# Exploring a nanobody interface, variant by variant

The target is a WYL domain-containing protein from Niabella soli.

Target sequence: MYNQFTKTHFGVSQNIDEKVYQIELEIDQVTGHYISLFFWHYDQRFELRKNKKFRMTFSCALNGELVGWVIQWMNNVRVVKPKALLTLVNKIHQECIDFNNHNPSLKHRTLFWKENAR

Starting nanobody, numbered sequentially rather than by an antibody scheme: QVQLVESGGGLVQAGGSLRLSCAASGRGFSTKPMAWFRQAPGKEREFVAAVLPDGSTNYADSVKGRFTISRDNAKNTVFLQMNSLKPEDTAVYYCAARVVTEEDGYLVWENYWGQGTQVTVSS

This is the structural model for those sequences.
């Protein structure tokens, strides 16, 4: 389990660009209490809103490992910002649906991250 | 309001050991997740180890087997035992606590930080 990331990297994967984004996630109450127990990012912040959902914020560059970290929480976490992250998450979800349905047009994709082969 | 004060840093030869301490003030120490982070010059602050209120621990891969985090709730203190030190462990080490506060009627979870203690490992 990954339990940390920084502004410029999540894990070891290559970033999609050189930007550091302001990430904002909406998280259901139960999942939010659990996630808030861990030190994921040094500038992480959680706020319990009046609708009983958590809002989590941090700064991070985008890559496949960050997307995977978001997606592991399934429909308990929603991307509020940035749109670039939301687009990546939605794209991955749709590709997974197509693959699981044995869609022959789905090509194997290179993940956003690469293992350090050296 | 919590205050964190680190101590125990210093200069040590590679292969040596150091024990860092972090004294916490304020209420509710036993309910707070506690951690150590470190920051080398020109690099971002990175996670080292955490100890949760239930005593469970986790570590960055780079320190597993060499570092041990522990807490003493009676003394409001968290420790980092660092063994088999390497030059790449050279950094300022920061104690962190997860603190819950109220802002504008909402509960907020944030990391609070100590001032840091320098650890230098020579080859």
């Amino acid at each position: 389990m990954y339990n940390q990331f920084t502004k410029t990297h999540f894990g070891v994967s290559q970033n999609i660009d050189e930007k550091v984004y302001q990430i904002e996630l909406e998280i259901d109450q139960v999942t939010g209490h659990y996630i808030s127990l861990f030190f994921w990012h040094y500038d992480q912040r959680f706020e319990l809103r009046k609708n009983k959902k958590f809002r989590m914020t941090f700064s991070c560059a985008l890559n496949g490992e960050l997307v995977g970290w978001v997606i592991q929480w399934m429909n308990n976490v929603r991307v509020v910002k940035p749109k670039a992250l939301l687009t990546l998450v939605n794209k991955i979800h749709q590709e997974c649906i197509d693959f699981n349905n044995h869609n022959p047009s789905l090509k194997h994709r290179t993940l956003f991250w690469k293992e350090n082969a050296r | 309001q919590v205050q964190l004060v680190e101590s125990g840093g210093g200069l040590v030869q590679a292969g040596g050991s150091l024990r860092l301490s972090c004294a916490a003030s304020g209420r509710g120490f036993s309910t707070k997740p506690m951690a150590w982070f470190r920051q080398a010059p020109g690099k971002e602050r990175e996670f080292v180890a955490a100890v949760l209120p239930d005593g469970s621990t986790n570590y960055a891969d780079s320190v597993k087997g060499r570092f041990t985090i522990s807490r003493d709730n009676a003394k409001n203190t968290v420790f980092l035992q660092m063994n088999s030190l390497k030059p790449e462990d050279t950094a300022v080490y920061y104690c962190a606590a997860r603190v819950v506060t109220e802002e504008d009627g909402y509960l907020v979870w944030e990391n609070y930080w100590g001032q840091g203690t320098q650890v230098t490992v020579s080859s």

All structures and effects here come from comparing computed models, not from measurements.

## Leucine 52 to tyrosine, glutamate 110 to glutamine

The binder's Leu52 touches target Phe38, and its Glu110 forms a salt bridge with target Arg45. What happens with tyrosine and glutamine in their places?

Prediction: The pair is predicted to boost binding and becomes the baseline. Tyr52 contacts target Phe38 and Phe39 and hydrogen-bonds to the latter's backbone. That may outweigh the lost salt bridge, though neither replacement is isolated.

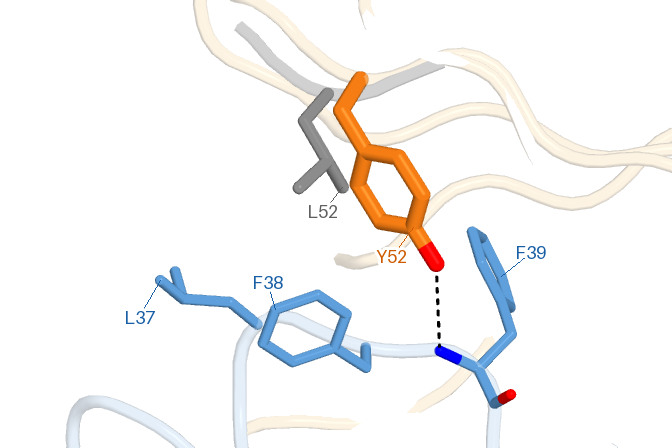
Leucine 52 (gray) to tyrosine (orange), with target Leu37, Phe38 and Phe39 in blue. These views use one predicted model apiece and draw its polar contacts as dashes; the description keeps to bonds found in a majority of the models.

## Valine 108 to glutamine

The binder's Val108 rests against target Arg45. Does polar glutamine suit that charged neighbor?

Prediction: This variant is predicted to bind far more weakly and is dropped. It cannot be placed reliably. Binder residues 107 and 109 pair with a target strand, so valine's preference for an extended backbone may matter.

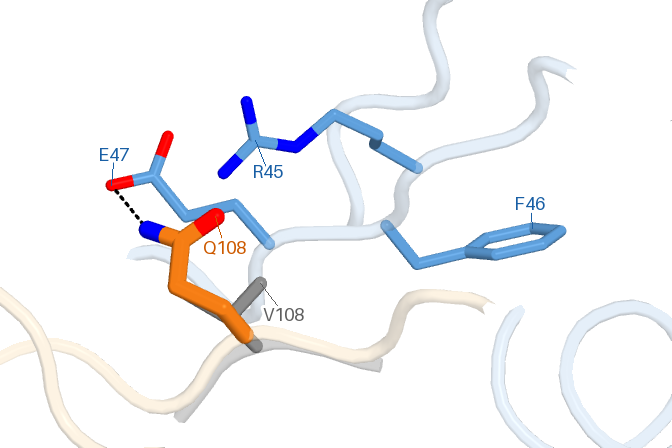
Valine 108 to glutamine, beside target Arg45, Phe46 and Glu47.

## Tyrosine 106 to tryptophan, tryptophan 109 to tyrosine

The binder's Tyr106 contacts target Glu47, Arg49 and Lys50, while its Trp109 meets target His33, Ser36, Phe46, Leu48 and Phe54. What if the rings trade places?

Prediction: The swap is predicted to diminish binding, so the baseline stands. Trp106 loses target Lys50, and Tyr109 loses target His33 and Leu48. Either replacement could be responsible.

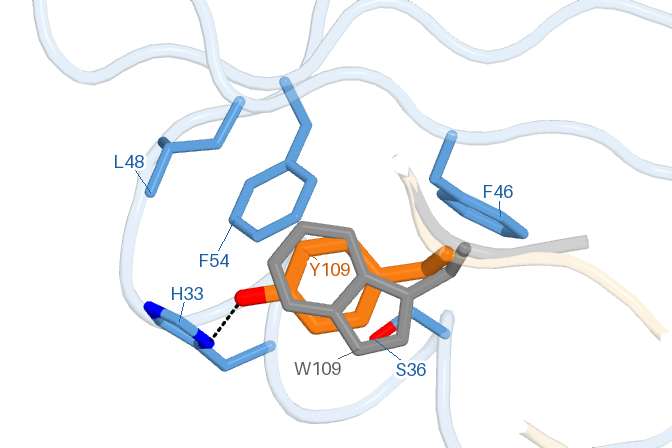
Tryptophan 109 to tyrosine, among target His33, Ser36, Phe46, Leu48 and Phe54.

## Tryptophan 109 to lysine

Besides covering that patch, the binder's Trp109 shares a backbone hydrogen bond with target Phe46. How does flexible, charged lysine compare?

Prediction: Predicted binding is essentially unchanged, and the baseline stays. Lys109 keeps the backbone bond and adds a hydrogen bond to target Ser36, perhaps offsetting the lost ring contacts.

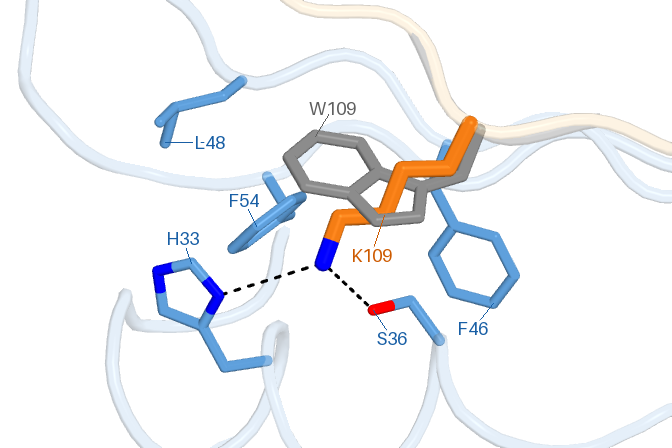
Tryptophan 109 to lysine, near target Ser36, Phe46 and Phe54.

## Alanine 96 to valine, valine 108 to tryptophan

The binder's Ala96 grazes target Phe39, and its Val108 meets target Arg45. What does enlarging both do?

Prediction: Together they are predicted to diminish binding sharply and are discarded. No dependable complex emerges. Crowding at either site is possible, as is losing valine's strand preference at 108.

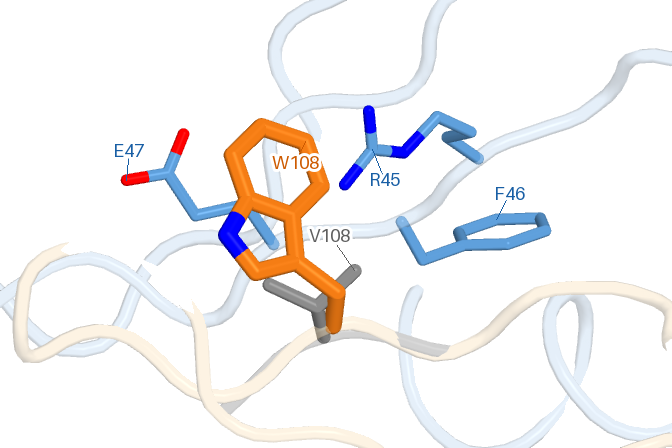
Valine 108 to tryptophan, beside target Arg45, Phe46 and Glu47.

## Proline 33 to alanine, asparagine 111 to phenylalanine

The binder's Pro33 and Asn111 both touch target Phe39, and Asn111 hydrogen-bonds to the backbone of target His41 and Tyr42. How do alanine and phenylalanine fare?

Prediction: The variant is predicted to bind much more weakly and is set aside. Its placement is uncertain. Phenylalanine cannot make asparagine's side-chain hydrogen bonds, though losing proline's rigidity may also count.

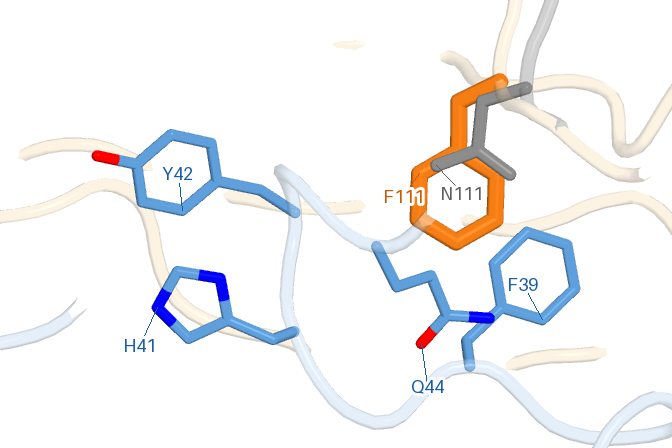
Asparagine 111 to phenylalanine, near target Phe39, His41 and Tyr42.

## Arginine 98 to leucine

The binder's Arg98 hydrogen-bonds to target Ser36's backbone and touches target Phe39 and Gln44. What follows from a shorter, nonpolar leucine?

Prediction: Leucine is predicted to boost binding and joins the baseline. It nestles against target Leu37, Phe38 and Phe39. Covering this hydrophobic patch is probably worth more than the hydrogen bond.

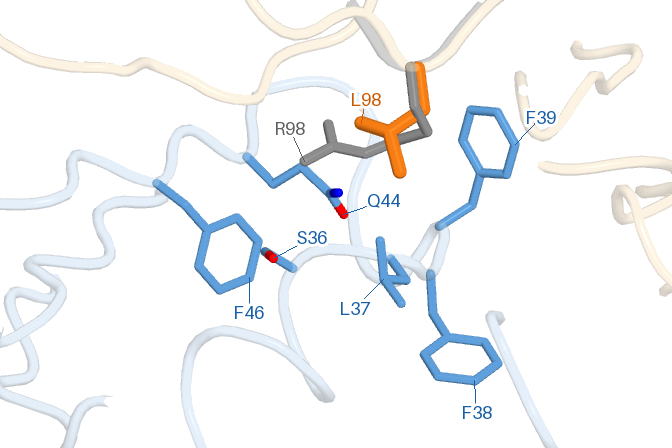
Arginine 98 to leucine, with target Ser36, Leu37, Phe38 and Phe39.

## Tyrosine 106 to leucine, tryptophan 109 to lysine

The binder's Tyr106 lies against target Glu47, Arg49 and Lys50, and its Trp109 against target Ser36, Phe46, Leu48 and Phe54. What if both rings go?

Prediction: This variant is predicted to bind more tightly, and both replacements carry forward. Leu106 touches target Glu47 and Lys50, while Lys109 hydrogen-bonds to target Ser36 and retains the backbone pairing. Lysine's earlier neutral result hints that Leu106 helps, but the baseline has since changed.

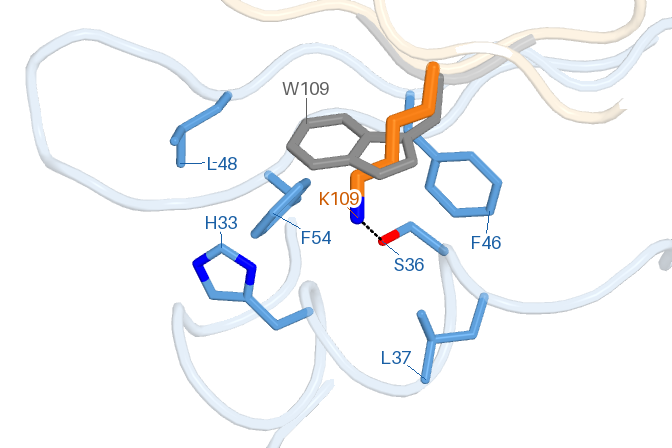
Tryptophan 109 to lysine, near target Ser36, Leu37 and Phe46.

## Methionine 34 to leucine, leucine 107 to glutamate

The binder's Met34 only brushes target Phe39. Its Leu107 leans on target Leu48, and their backbones hydrogen-bond. What do leucine at 34 and glutamate at 107 bring?

Prediction: They are predicted to diminish binding greatly and are not kept. Without a trustworthy complex, contacts cannot separate their effects.

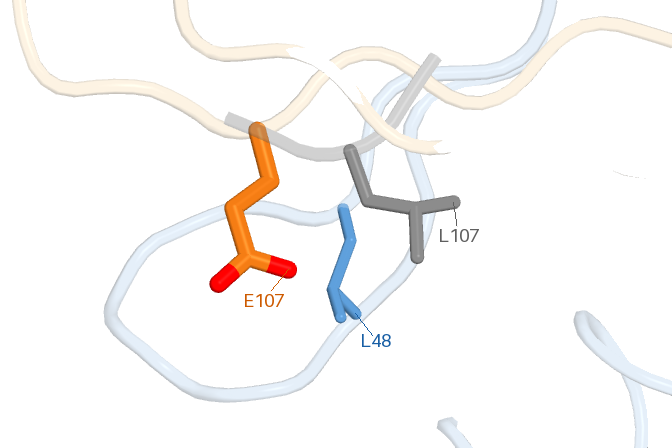
Leucine 107 to glutamate, beside target Leu48.

## Leucine 107 to glutamate

What if only the binder's Leu107, against target Leu48, becomes glutamate?

Prediction: This variant too is predicted to bind far more weakly, so leucine stays. Again no reliable arrangement emerges. Glutamate alone suffices for the loss, probably because a charge makes a poor partner for the target's leucine.

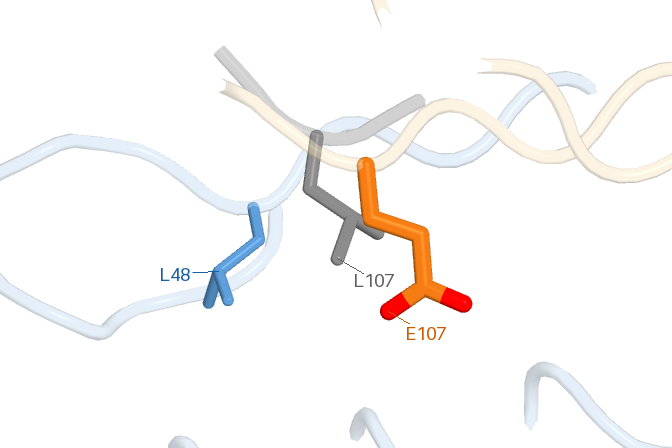
Leucine 107 to glutamate, with target Leu48.

## Alanine 35 to leucine, asparagine 111 to serine

The binder's Ala35 and Asn111 both border target Phe39, with Asn111 also bonding to the target backbone. What if the first grows and the second shrinks?

Prediction: A steep fall in binding is predicted, and the baseline holds. The geometry is unresolved, but leucine may crowd target Phe39, and serine may be too short for asparagine's bonds.

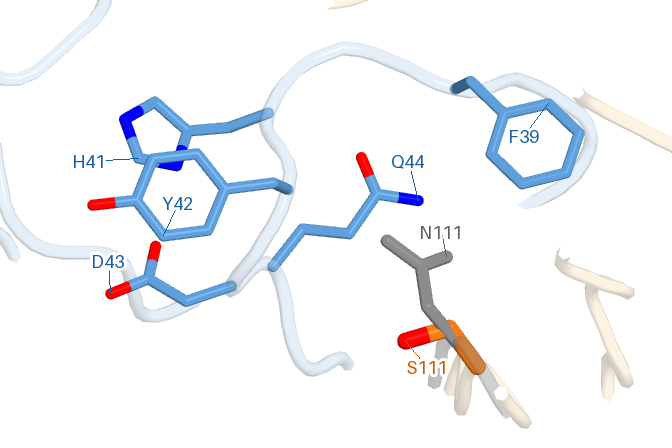
Asparagine 111 to serine, overlaid on the baseline's pose near target Phe39, His41 and Tyr42.

## Asparagine 111 to tyrosine

The binder's Asn111 bonds to the backbone of target His41 and Tyr42. How does tyrosine, offering a ring and a hydroxyl, compare?

Prediction: Tyrosine is predicted to diminish binding severely and is rejected. It touches target Phe39, Tyr42 and Gln44, but the hydrogen bonds disappear. This loop seems to need asparagine's compact amide.

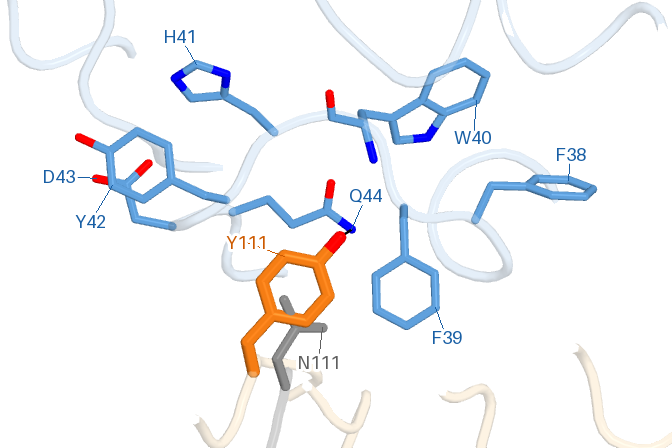
Asparagine 111 to tyrosine, among target Phe39, His41, Tyr42 and Gln44.

## Methionine 34 to leucine, leucine 106 to isoleucine

The binder's Met34 skims target Phe39, and its Leu106 meets target Glu47 and Lys50. What do two conservative replacements do?

Prediction: Modelled binding stays about level, and neither is adopted. Ile106 loses target Lys50, while binder Gln110 gains a hydrogen bond to target Arg45, possibly an even trade.

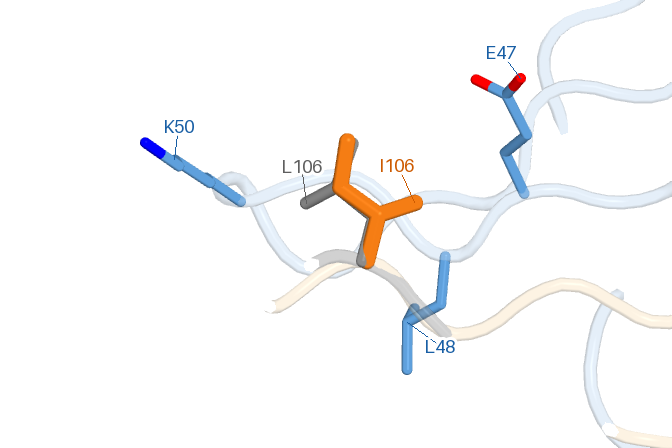
Leucine 106 to isoleucine, near target Glu47, Leu48 and Lys50.

## Valine 108 to leucine

The binder's Val108 still sits against target Arg45. What about leucine, also nonpolar but one carbon larger?

Prediction: The variant is predicted to bind more weakly, so valine remains. Leu108 adds contact with target Glu47, but binder Lys109 no longer rests against target Phe46. As with glutamine and tryptophan, losing valine's compact, beta-branched shape may disturb the strand.

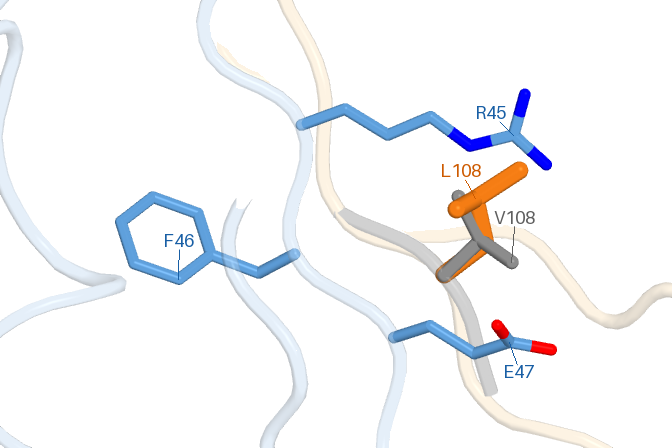
Valine 108 to leucine, beside target Arg45, Phe46 and Glu47.

## Leucine 98 to arginine, glutamine 110 to glutamate

The binder's Leu98 covers target Leu37, Phe38 and Phe39, and its Gln110 touches target Arg45. What if the original charges return?

Prediction: Restoring them is predicted to diminish binding greatly, leaving the baseline in place. Glu110 regains its salt bridge and Arg98 its bond to target Ser36, but apparently these cannot repay the lost contact with target Leu37 and Phe38.

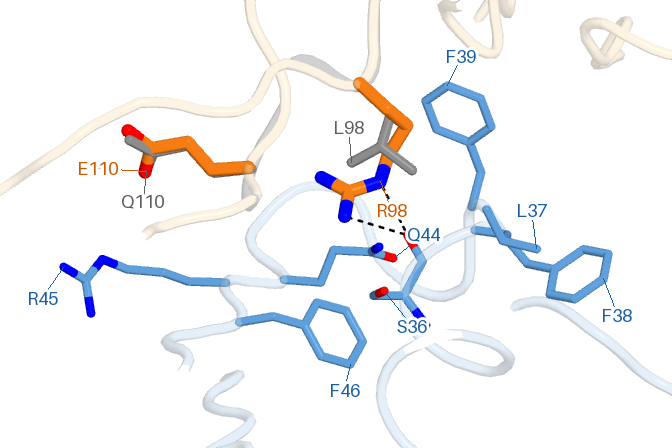
Leucine 98 to arginine and glutamine 110 to glutamate, with target Ser36 through Phe39 and Arg45.

## Alanine 35 to leucine, glutamate 103 to valine

The binder's Ala35 touches target Phe39, and its Glu103 forms a salt bridge with target Arg45. How does making both more hydrophobic play out?

Prediction: This variant is predicted to bind far more weakly and is abandoned. It has no convincing placement. Crowding at 35, the missing salt bridge or both could explain the loss.

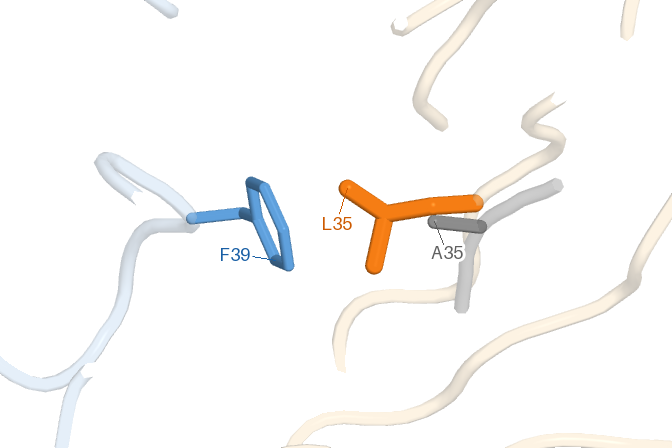
Alanine 35 to leucine, beside target Phe39.

## Tyrosine 52 to leucine, leucine 98 to arginine

The binder's Tyr52 and Leu98 share target Phe38 and Phe39, and Leu98 also reaches target Leu37. What happens when both revert?

Prediction: The reversions are predicted to diminish binding sharply and are not retained. Leu52 loses target Phe39, including the hydrogen bond, and Arg98 loses target Leu37 and Phe38. Poorer coverage of this patch is the likely cause.

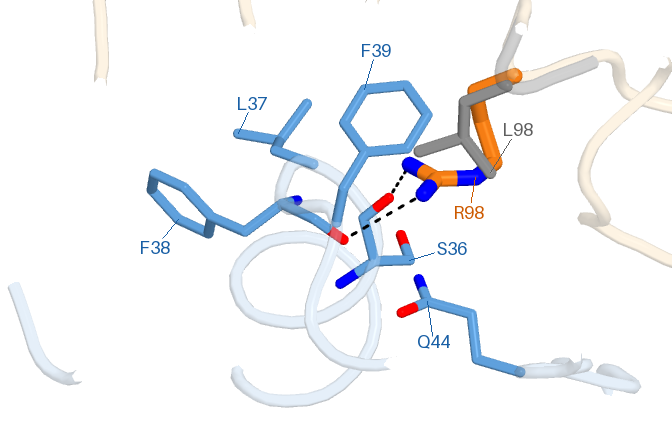
Leucine 98 to arginine, with target Ser36, Leu37, Phe38 and Phe39.

## The final design and what this target favors

The best design carries leucine 52 to tyrosine, arginine 98 to leucine, tyrosine 106 to leucine, tryptophan 109 to lysine and glutamate 110 to glutamine. It is predicted to bind far more tightly than the start, with a confidently modelled interface.

Final sequence: QVQLVESGGGLVQAGGSLRLSCAASGRGFSTKPMAWFRQAPGKEREFVAAVYPDGSTNYADSVKGRFTISRDNAKNTVFLQMNSLKPEDTAVYYCAALVVTEEDGLLVKQNYWGQGTQVTVSS

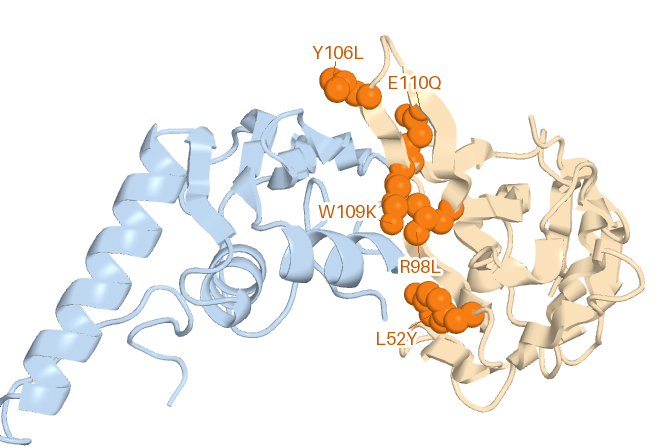
The final complex, with the target pale blue, the binder pale orange and changed side chains as orange spheres.

The predictions favor hydrophobic cover over target Leu37, Phe38 and Phe39, supplied by binder Leu98 and Tyr52. They also favor binder Asn111, whose small amide suits the backbone of target His41 and Tyr42.

Along the target strand from Arg45 to Leu48, they favor backbone pairing through binder positions 107 and 109, with nonpolar leucine at 107 and compact valine at 108. Positions 106 and 109 need no aromatic ring.

In the binder, the models argue against arginine at 98, glutamate at 107, larger residues at 108 and rings at 111. Keeping Ala35 small and preserving Glu103's salt bridge also looks prudent, though that evidence comes only from paired replacements.